# Fitting an antibody Fv to a bacterial coiled-coil protein

A methionine projects from a helix at the heart of this site, with small alanines beside it that leave room for antibody loops to close in. It belongs to the target, a coiled coil domain-containing protein from Acidobacteriota.

Target sequence: MFEKRKAYESNLEAQLAMWKADIDVLRAKAGRAEVSAKVQYDKTIDSLERTHAEAGQRLHSLQEAGDETWESLKTGTEKAWTELRDLFHHSRGKH

Starting antibody Fv: VH: EVQLLESGGGLVQPGGSLRLSCAASGFTFSKRAMNWVRQAPGKGLEWVSSIMFNNGNTYYADSLKGRFTISRDNSKNTLYLQMNSLRAEDTAVYYCARDQFRALDIWGQGTLVTVSS VL: QSVLTQPPSASGTPGQRVTISCTGTSSNLGDDNDVSWYQQLPGTAPKLLIYGNDDRPSGVPNRFSGSKSGTSASLAISGLRSEDFADYYCGTRQLFGMHWVFGGGTRLEIK

Predicted structure:
Amino acid sequence: MFEKRKAYESNLEAQLAMWKADIDVLRAKAGRAEVSAKVQYDKTIDSLERTHAEAGQRLHSLQEAGDETWESLKTGTEKAWTELRDLFHHSRGKH
Amino acid sequence: EVQLLESGGGLVQPGGSLRLSCAASGFTFSKRAMNWVRQAPGKGLEWVSSIMFNNGNTYYADSLKGRFTISRDNSKNTLYLQMNSLRAEDTAVYYCARDQFRALDIWGQGTLVTVSS
Amino acid sequence: QSVLTQPPSASGTPGQRVTISCTGTSSNLGDDNDVSWYQQLPGTAPKLLIYGNDDRPSGVPNRFSGSKSGTSASLAISGLRSEDFADYYCGTRQLFGMHWVFGGGTRLEIK
């Protein structure tokens, strides 16, 4: 149980780090974009950063939870990951 | 342009060791997870190992744990695979691949490892 | 042996449409598994064609498309050309895991 929780949480932490790195690259590219395109890029990146931060808060709560609470928090945590994934779906051609 | 270039493959006897390298260029290597994937002659793709950039965590296919070690040197933009106790079934082309989370988006050309007497 | 099931071969003629299937279980090709597709031309490394079930990276023609339903995914190639002769692999990673799983590959012949 504890080792499965720890492994699962470690995987989520790694995924957040990969998402954060992608967001940072997008922000740097937006800083170099033409002024006319910059507004739309910034809106998309702000949404990604907000959803990423919410996912991080859910992961933190999951990591702090006792075993009984952990399963009930897992579903909300996975929903946050799904939302973040879906937001990155809308950034076609950025990979 | 993003490029990955594997090296270090060759002929080795069973029980031997070999170290593969993958030189990366054209992207911020220190901010990307990296993978090794292998392909035995005439066979399909098989995931071998991954290494994270944020905490250095490593992951291995269950059948390979204990014999292979993935590592990275961010100052040299290089990924490594240390292979010990090699067996005939380890004969394959070894690819390094960049992990874009939802896909392995960039692959090197591969380096051939042949384990034979 | 492959964890994801693909037909070992497929064929079509220039200009036609072909689909290649990839079948898994709820644990490796379910709601939490995005599918990616890779093309491997003879003697070359794999190249990403599709990620996220149905998205194309820059530079991949729109005649390549992907879909996913239940525990199955499909790669569709329309307007077949002789240069599409290759092996095609599906791959998944669980949304909440770090390991990759691949299909056994499909050899596409253009007749």

Numbering runs sequentially along each chain and follows no antibody scheme. All structures and effects on binding described here are computed predictions, not laboratory measurements.

That methionine is target M18, and at the start heavy-chain A33, M52, F53, D99 and F101 gather around it. Nearby, light-chain F96 lies against target L12, E78 and W81, while polar contacts reach target S10, N11, Q15, D22 and H89. Each candidate is made from, and compared with, the best design so far, called the reference.

## Light-chain M98P

Predicted affinity falls with light-chain M98P. The methionine, in CDR-L3, only brushes target N11, A14, Q15 and M18, and the proline candidate cannot be placed reliably. With so little direct contact to lose, the cost may lie in the loop, since proline restricts the backbone and removes its amide hydrogen.

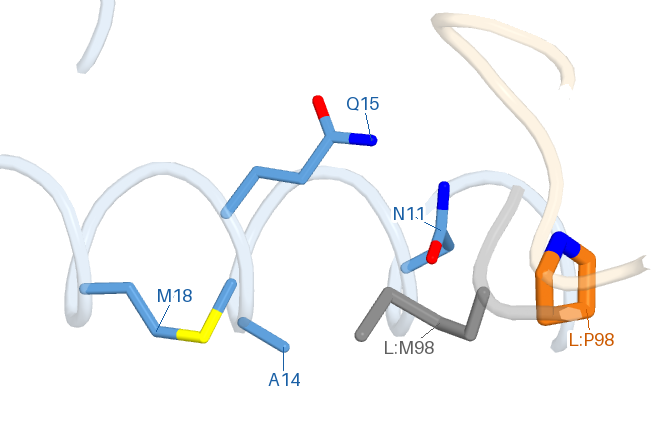
Light-chain M98P beside target N11, A14, Q15 and M18, with the old side chain gray, the new one orange and target residues blue. Throughout, dashed lines are the polar contacts of just the one model drawn; a bond that most other predictions lack is treated as absent in the text.

## Heavy-chain F101S with light-chain Y51R and F96V

Combining heavy-chain F101S with light-chain Y51R and F96V is computed to be unfavorable. Heavy-chain F101 covers target Q15, M18 and W19, light-chain Y51 grazes target R92, and light-chain F96 occupies the patch around target W81. No dependable pose emerges. Lost aromatic packing is a plausible cause, though no single substitution can be blamed.

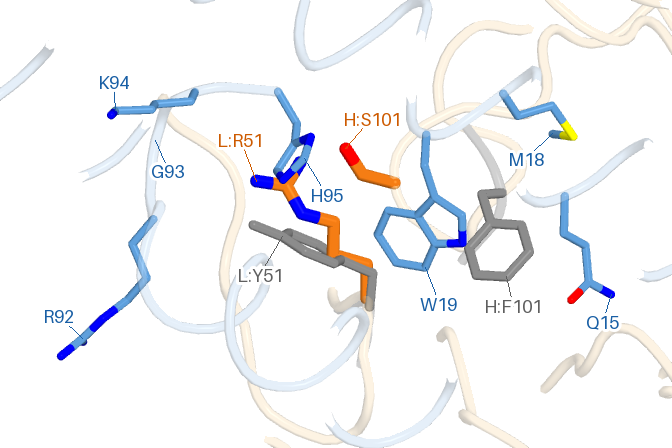
Heavy-chain F101S and light-chain Y51R overlaid on the reference pose, near target Q15, M18, W19 and R92.

## Heavy-chain M52Y

Predicted binding is much weaker with heavy-chain M52Y. This CDR-H2 methionine fits against target A14 and M18, where a flexible side chain can follow the helix surface. The new arrangement is uncertain, but a rigid, bulky phenol may not fit that space.

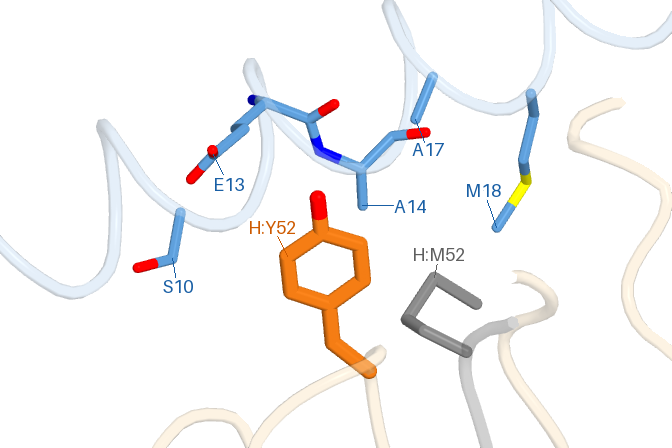
Heavy-chain M52Y facing target A14, A17 and M18.

## Heavy-chain F53Y, N57D and R102K

Together, heavy-chain F53Y, N57D and R102K lower predicted affinity sharply. In the reference, the phenylalanine rests on target A17 and M18, the asparagine hydrogen-bonds to target S10, and the arginine to target H89. Each substitution looks conservative, yet they add a hydroxyl at a nonpolar contact, remove a hydrogen-bond donor and shorten a basic side chain. Without a credible pose, their effects remain unclear.

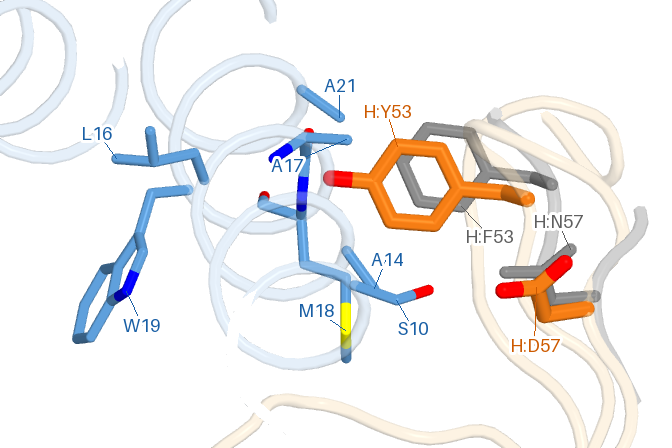
Heavy-chain F53Y and N57D overlaid on the reference pose, near target S10, A17 and M18.

## Heavy-chain Q100M

Heavy-chain Q100M is predicted to be very harmful. The CDR-H3 glutamine makes only glancing contact with target D22, and the methionine candidate has no well-defined placement. That faint contact does not explain so large a loss.

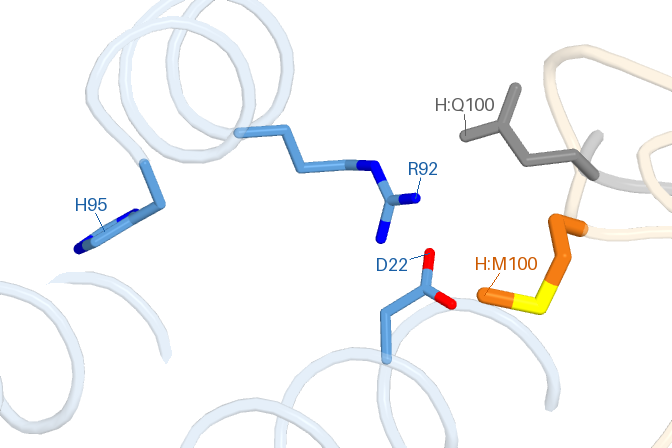
Heavy-chain Q100M with target D22, R92 and H95.

## Light-chain F96R

With light-chain F96R, predicted affinity falls steeply. The ring normally lies against target L12, E78 and W81. Arginine could in principle pair with the glutamate, but no reliable complex supports that. The likelier reading is that the leucine and tryptophan favor a hydrophobic partner over a charge.

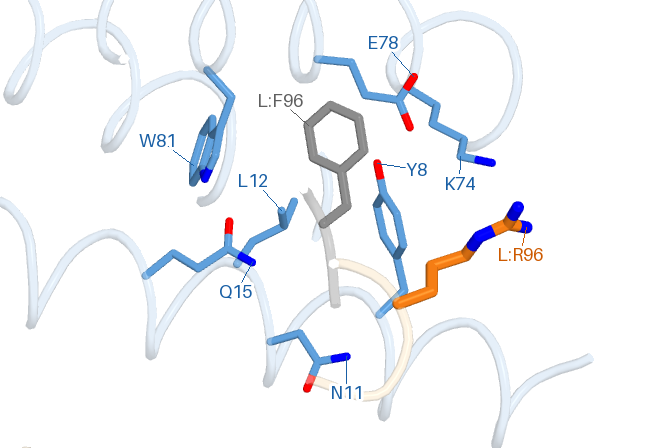
Light-chain F96R overlaid on the reference pose, among target L12, E78 and W81.

## Heavy-chain R32K

Predicted affinity rises with heavy-chain R32K. The CDR-H1 arginine forms a salt bridge with target D22, whereas lysine merely skims target V25. Light-chain L95 also loses its packing against target W81. These losses do not account for the gain, but the candidate becomes the reference.

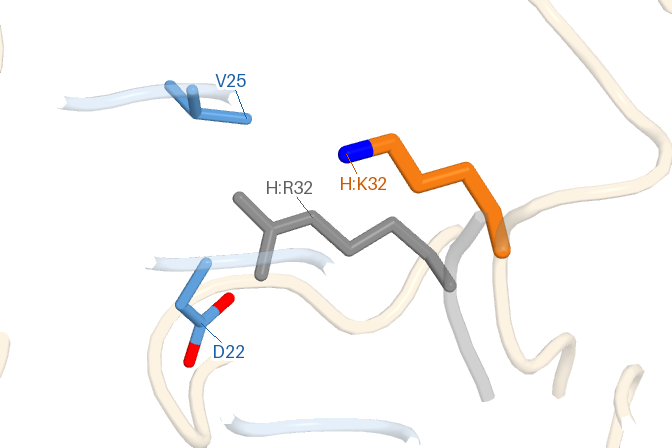
Heavy-chain R32K beside target D22 and V25.

## Heavy-chain F101I with light-chain Y51S

Pairing heavy-chain F101I with light-chain Y51S makes predicted binding far weaker. In the new reference, the phenylalanine lies across target D22, V25, L26 and R92, with a backbone hydrogen bond to D22, and the framework tyrosine also leans on target R92. The candidate's pose is unresolved. Branched isoleucine and small serine probably cannot replace those broad aromatic faces, although either change might dominate.

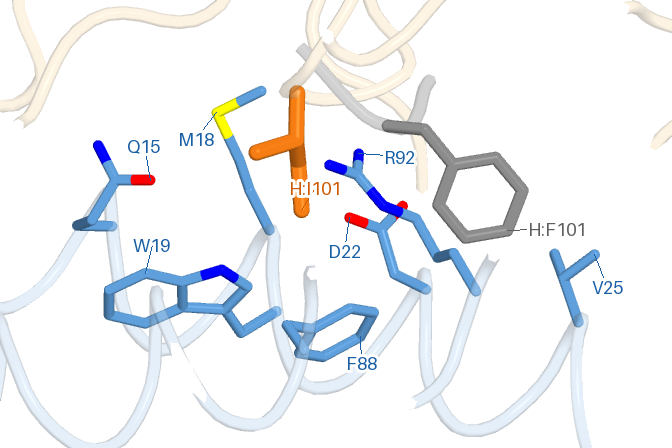
Heavy-chain F101I overlaid on the reference pose, near target D22, V25 and R92.

## Heavy-chain F53L and D99L with light-chain F96L

Heavy-chain F53L and D99L with light-chain F96L are computed to be strongly unfavorable. Both heavy-chain positions contact target M18, the ring also reaching target A17, while light-chain F96 sits by target W81. No trustworthy pose results. Leucine is hydrophobic, so the loss suggests that shape, or the aspartate's polarity, matters somewhere in this set.

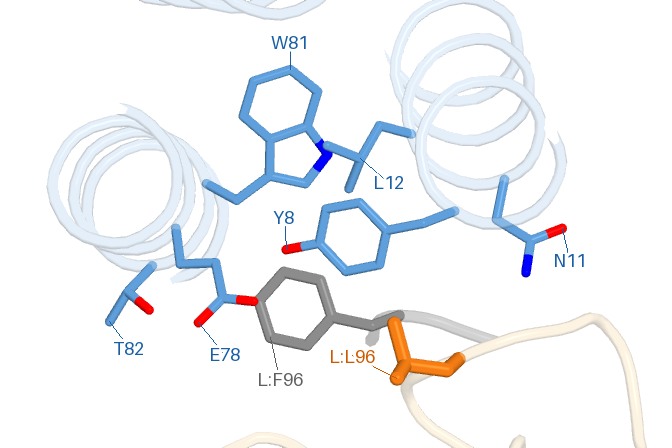
Light-chain F96L overlaid on the reference pose, near target L12, E78 and W81.

## Heavy-chain A33V and D99F

Predicted affinity is much lower with heavy-chain A33V and D99F. Both original side chains already touch target M18, and both replacements are larger. Crowding around the methionine is a reasonable inference, though the candidate cannot be positioned well enough to show it.

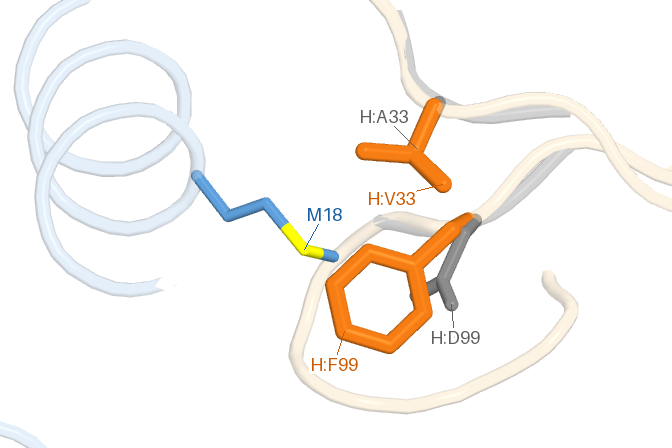
Heavy-chain A33V and D99F overlaid on the reference pose, around target M18.

## Heavy-chain N55L with light-chain D32N and F96Y

The candidate carrying heavy-chain N55L and light-chain D32N and F96Y shows a large fall in predicted affinity. Heavy-chain N55 lightly touches target S10 and E13, as light-chain D32 does target R85, whereas light-chain F96 is firmly packed. An added hydroxyl near target L12 and W81 could be costly, but the geometry is uncertain and the other substitutions may contribute.

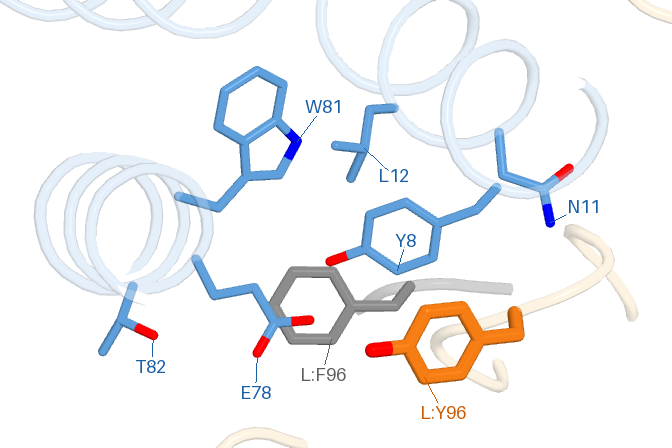
Light-chain F96Y overlaid on the reference pose, beside target Y8, L12, E78 and W81.

## Light-chain D32H, D34N and F96L

Light-chain D32H, D34N and F96L are predicted to be very harmful as a set. The first alters a marginal contact with target R85, the second removes the charge that pairs with target R92, and the third takes the ring away from target W81. No convincing pose is available to separate these possible costs.

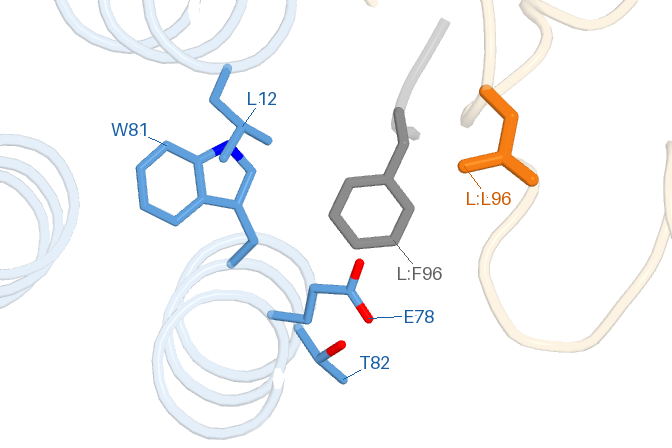
Light-chain F96L overlaid on the reference pose, with target L12, E78, W81 and T82.

## Light-chain G97S and H99D

Predicted binding is stronger with light-chain G97S and H99D. Neither CDR-L3 position does much directly: the glycine grazes target Q15, the serine grazes target N11, and neither histidine nor aspartate keeps a steady target contact.

The pose shifts, however. Heavy-chain N55 gains a hydrogen bond to target S10 and heavy-chain F101 gains packing on target Q15 and M18, while heavy-chain A33, M52 and D99 lose theirs on M18. The pair may therefore act indirectly, through loop shape. Both substitutions pass into the reference.

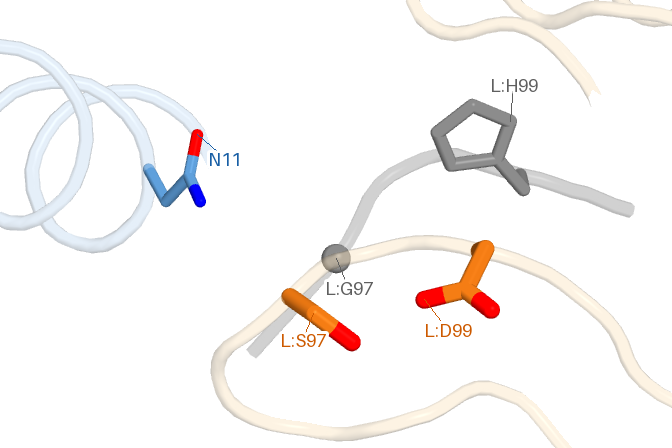
Light-chain G97S and H99D near target N11.

## Heavy-chain K32R and R102N with light-chain D31E

Heavy-chain K32R and R102N with light-chain D31E raise predicted affinity. The lysine has no stable target contact, while the restored arginine forms a salt bridge with target D22, packs against target A21 and hydrogen-bonds to its backbone. Heavy-chain R102 rests on target H89, whereas the asparagine sits loosely by target Q15, M18, W19 and D22. Light-chain position 31 goes from brushing target T82 and R85 to making a backbone hydrogen bond with R85.

Heavy-chain A33 and M52 regain target M18, heavy-chain F101 leaves target Q15 and M18, and light-chain D55 leaves target K94. Since lysine was favored earlier, the arginine's value may depend on its surroundings, or the other substitutions may supply the gain. All three enter the reference.

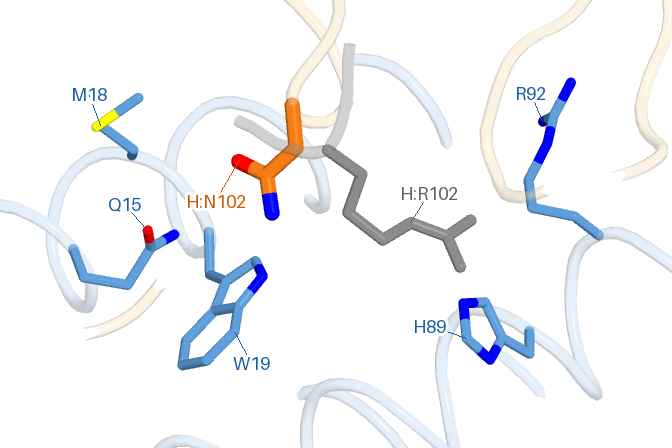
Heavy-chain R102N among target Q15, M18, W19, H89 and R92.

## Light-chain S97R

Light-chain S97R leaves predicted affinity about unchanged. Serine and arginine alike only skim target N11, suggesting room for a longer side chain but little for it to grip. Heavy-chain N55 loses its hydrogen bond to the backbone of target S10, and the reference keeps serine.

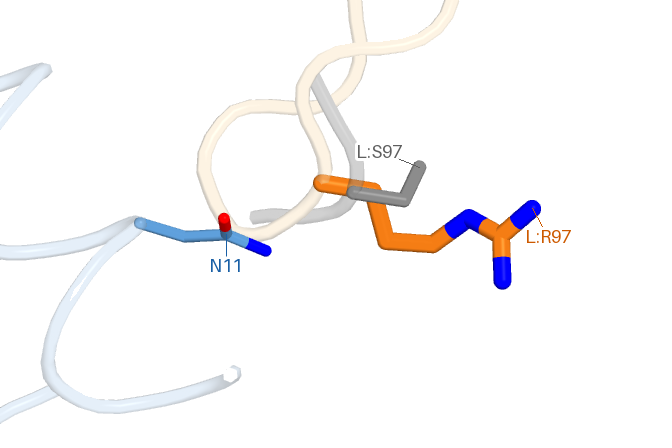
Light-chain S97R beside target N11.

## Light-chain D34G

Light-chain D34G is predicted to be harmless, with no clear benefit. The CDR-L1 aspartate packs against target R85 and H89, forming a salt bridge with the first and a hydrogen bond with the second, while glycine hardly reaches either. New packing of light-chain L95 on target T82 and R85 may compensate, and exposed salt bridges often contribute little because water competes for the charges. The reference retains aspartate.

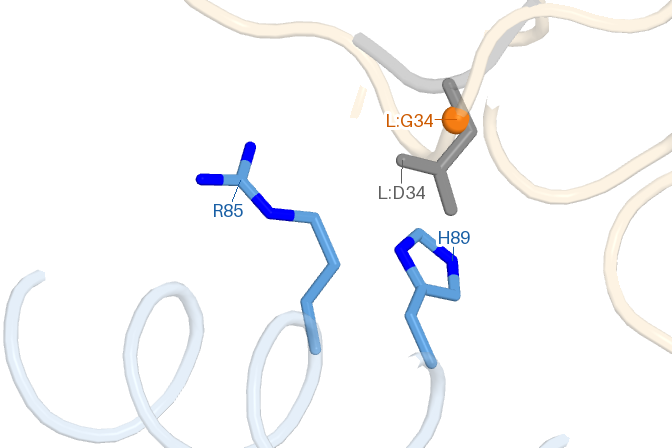
Light-chain D34G facing target R85 and H89.

## Heavy-chain F53Q with light-chain D34S and G52L

Predicted affinity is lower with heavy-chain F53Q and light-chain D34S and G52L. Glutamine keeps the ring's contacts with target A17 and M18 and adds a hydrogen bond to the A17 backbone. Serine largely releases target R85 and H89, while leucine packs against target H89 and R92, where glycine only brushed H89.

In CDR-H2, heavy-chain N54 loses target A14 and A17, and the hydrogen bond to the target S10 backbone passes from heavy-chain N55 to N57. Because glycine is tolerated at light-chain position 34, suspicion falls more on the other substitutions, though neither is isolated. None is kept.

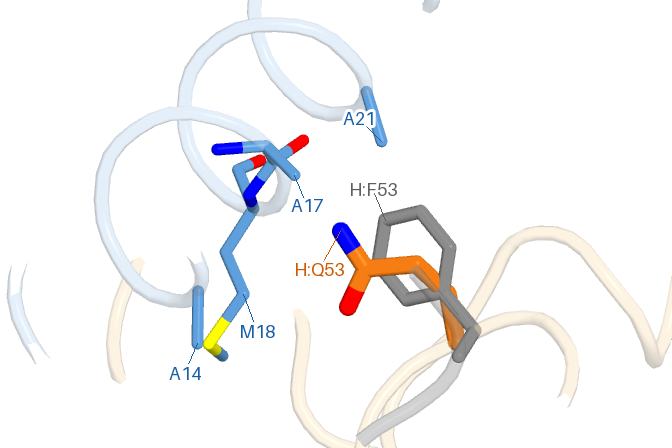
Heavy-chain F53Q against target A14, A17, M18 and A21.

## The resulting design

The best design overall carries heavy-chain R102N and light-chain D31E, G97S and H99D, with heavy-chain position 32 back at arginine. Its predicted binding is far stronger than that of the starting Fv, and its interface is modelled with confidence.

Final sequence: VH: EVQLLESGGGLVQPGGSLRLSCAASGFTFSKRAMNWVRQAPGKGLEWVSSIMFNNGNTYYADSLKGRFTISRDNSKNTLYLQMNSLRAEDTAVYYCARDQFNALDIWGQGTLVTVSS VL: QSVLTQPPSASGTPGQRVTISCTGTSSNLGEDNDVSWYQQLPGTAPKLLIYGNDDRPSGVPNRFSGSKSGTSASLAISGLRSEDFADYYCGTRQLFSMDWVFGGGTRLEIK

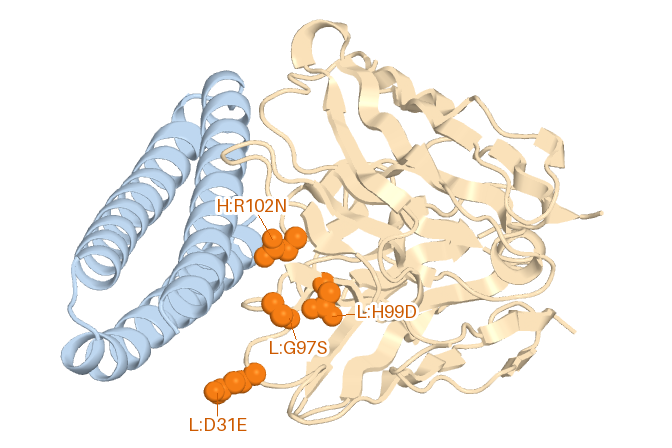
The whole final complex, with the target pale blue, the binder pale orange and side chains that differ from the start as orange spheres.

## What this target wants from a binder

The predictions favor a close fit around target M18 and its neighboring alanines, supplied by small heavy-chain A33 and D99, flexible heavy-chain M52 and aromatic heavy-chain F53. They also favor phenylalanine at light-chain 96, against target L12, E78 and W81, and at heavy-chain 101, against target D22, V25 and L26. Among these positions, only heavy-chain M52 and light-chain F96 are tested by single substitutions.

Polar side chains suit the rim. Heavy-chain N55 and N57 hydrogen-bond to target S10, heavy-chain Y59 to target N11 and light-chain R93 to target Q15, while heavy-chain R32 pairs with target D22. The acidic CDR-L1 meets target R85 and H89, although its salt bridge from light-chain D34 appears dispensable. Residues with little direct contact count too: light-chain S97 and D99 are favored as a pair, and light-chain position 97 also accepts arginine.

The predictions argue against extra bulk around target M18, arginine at light-chain 96, proline at light-chain 98, methionine at heavy-chain 100, and combinations that strip aromatic rings from the interface.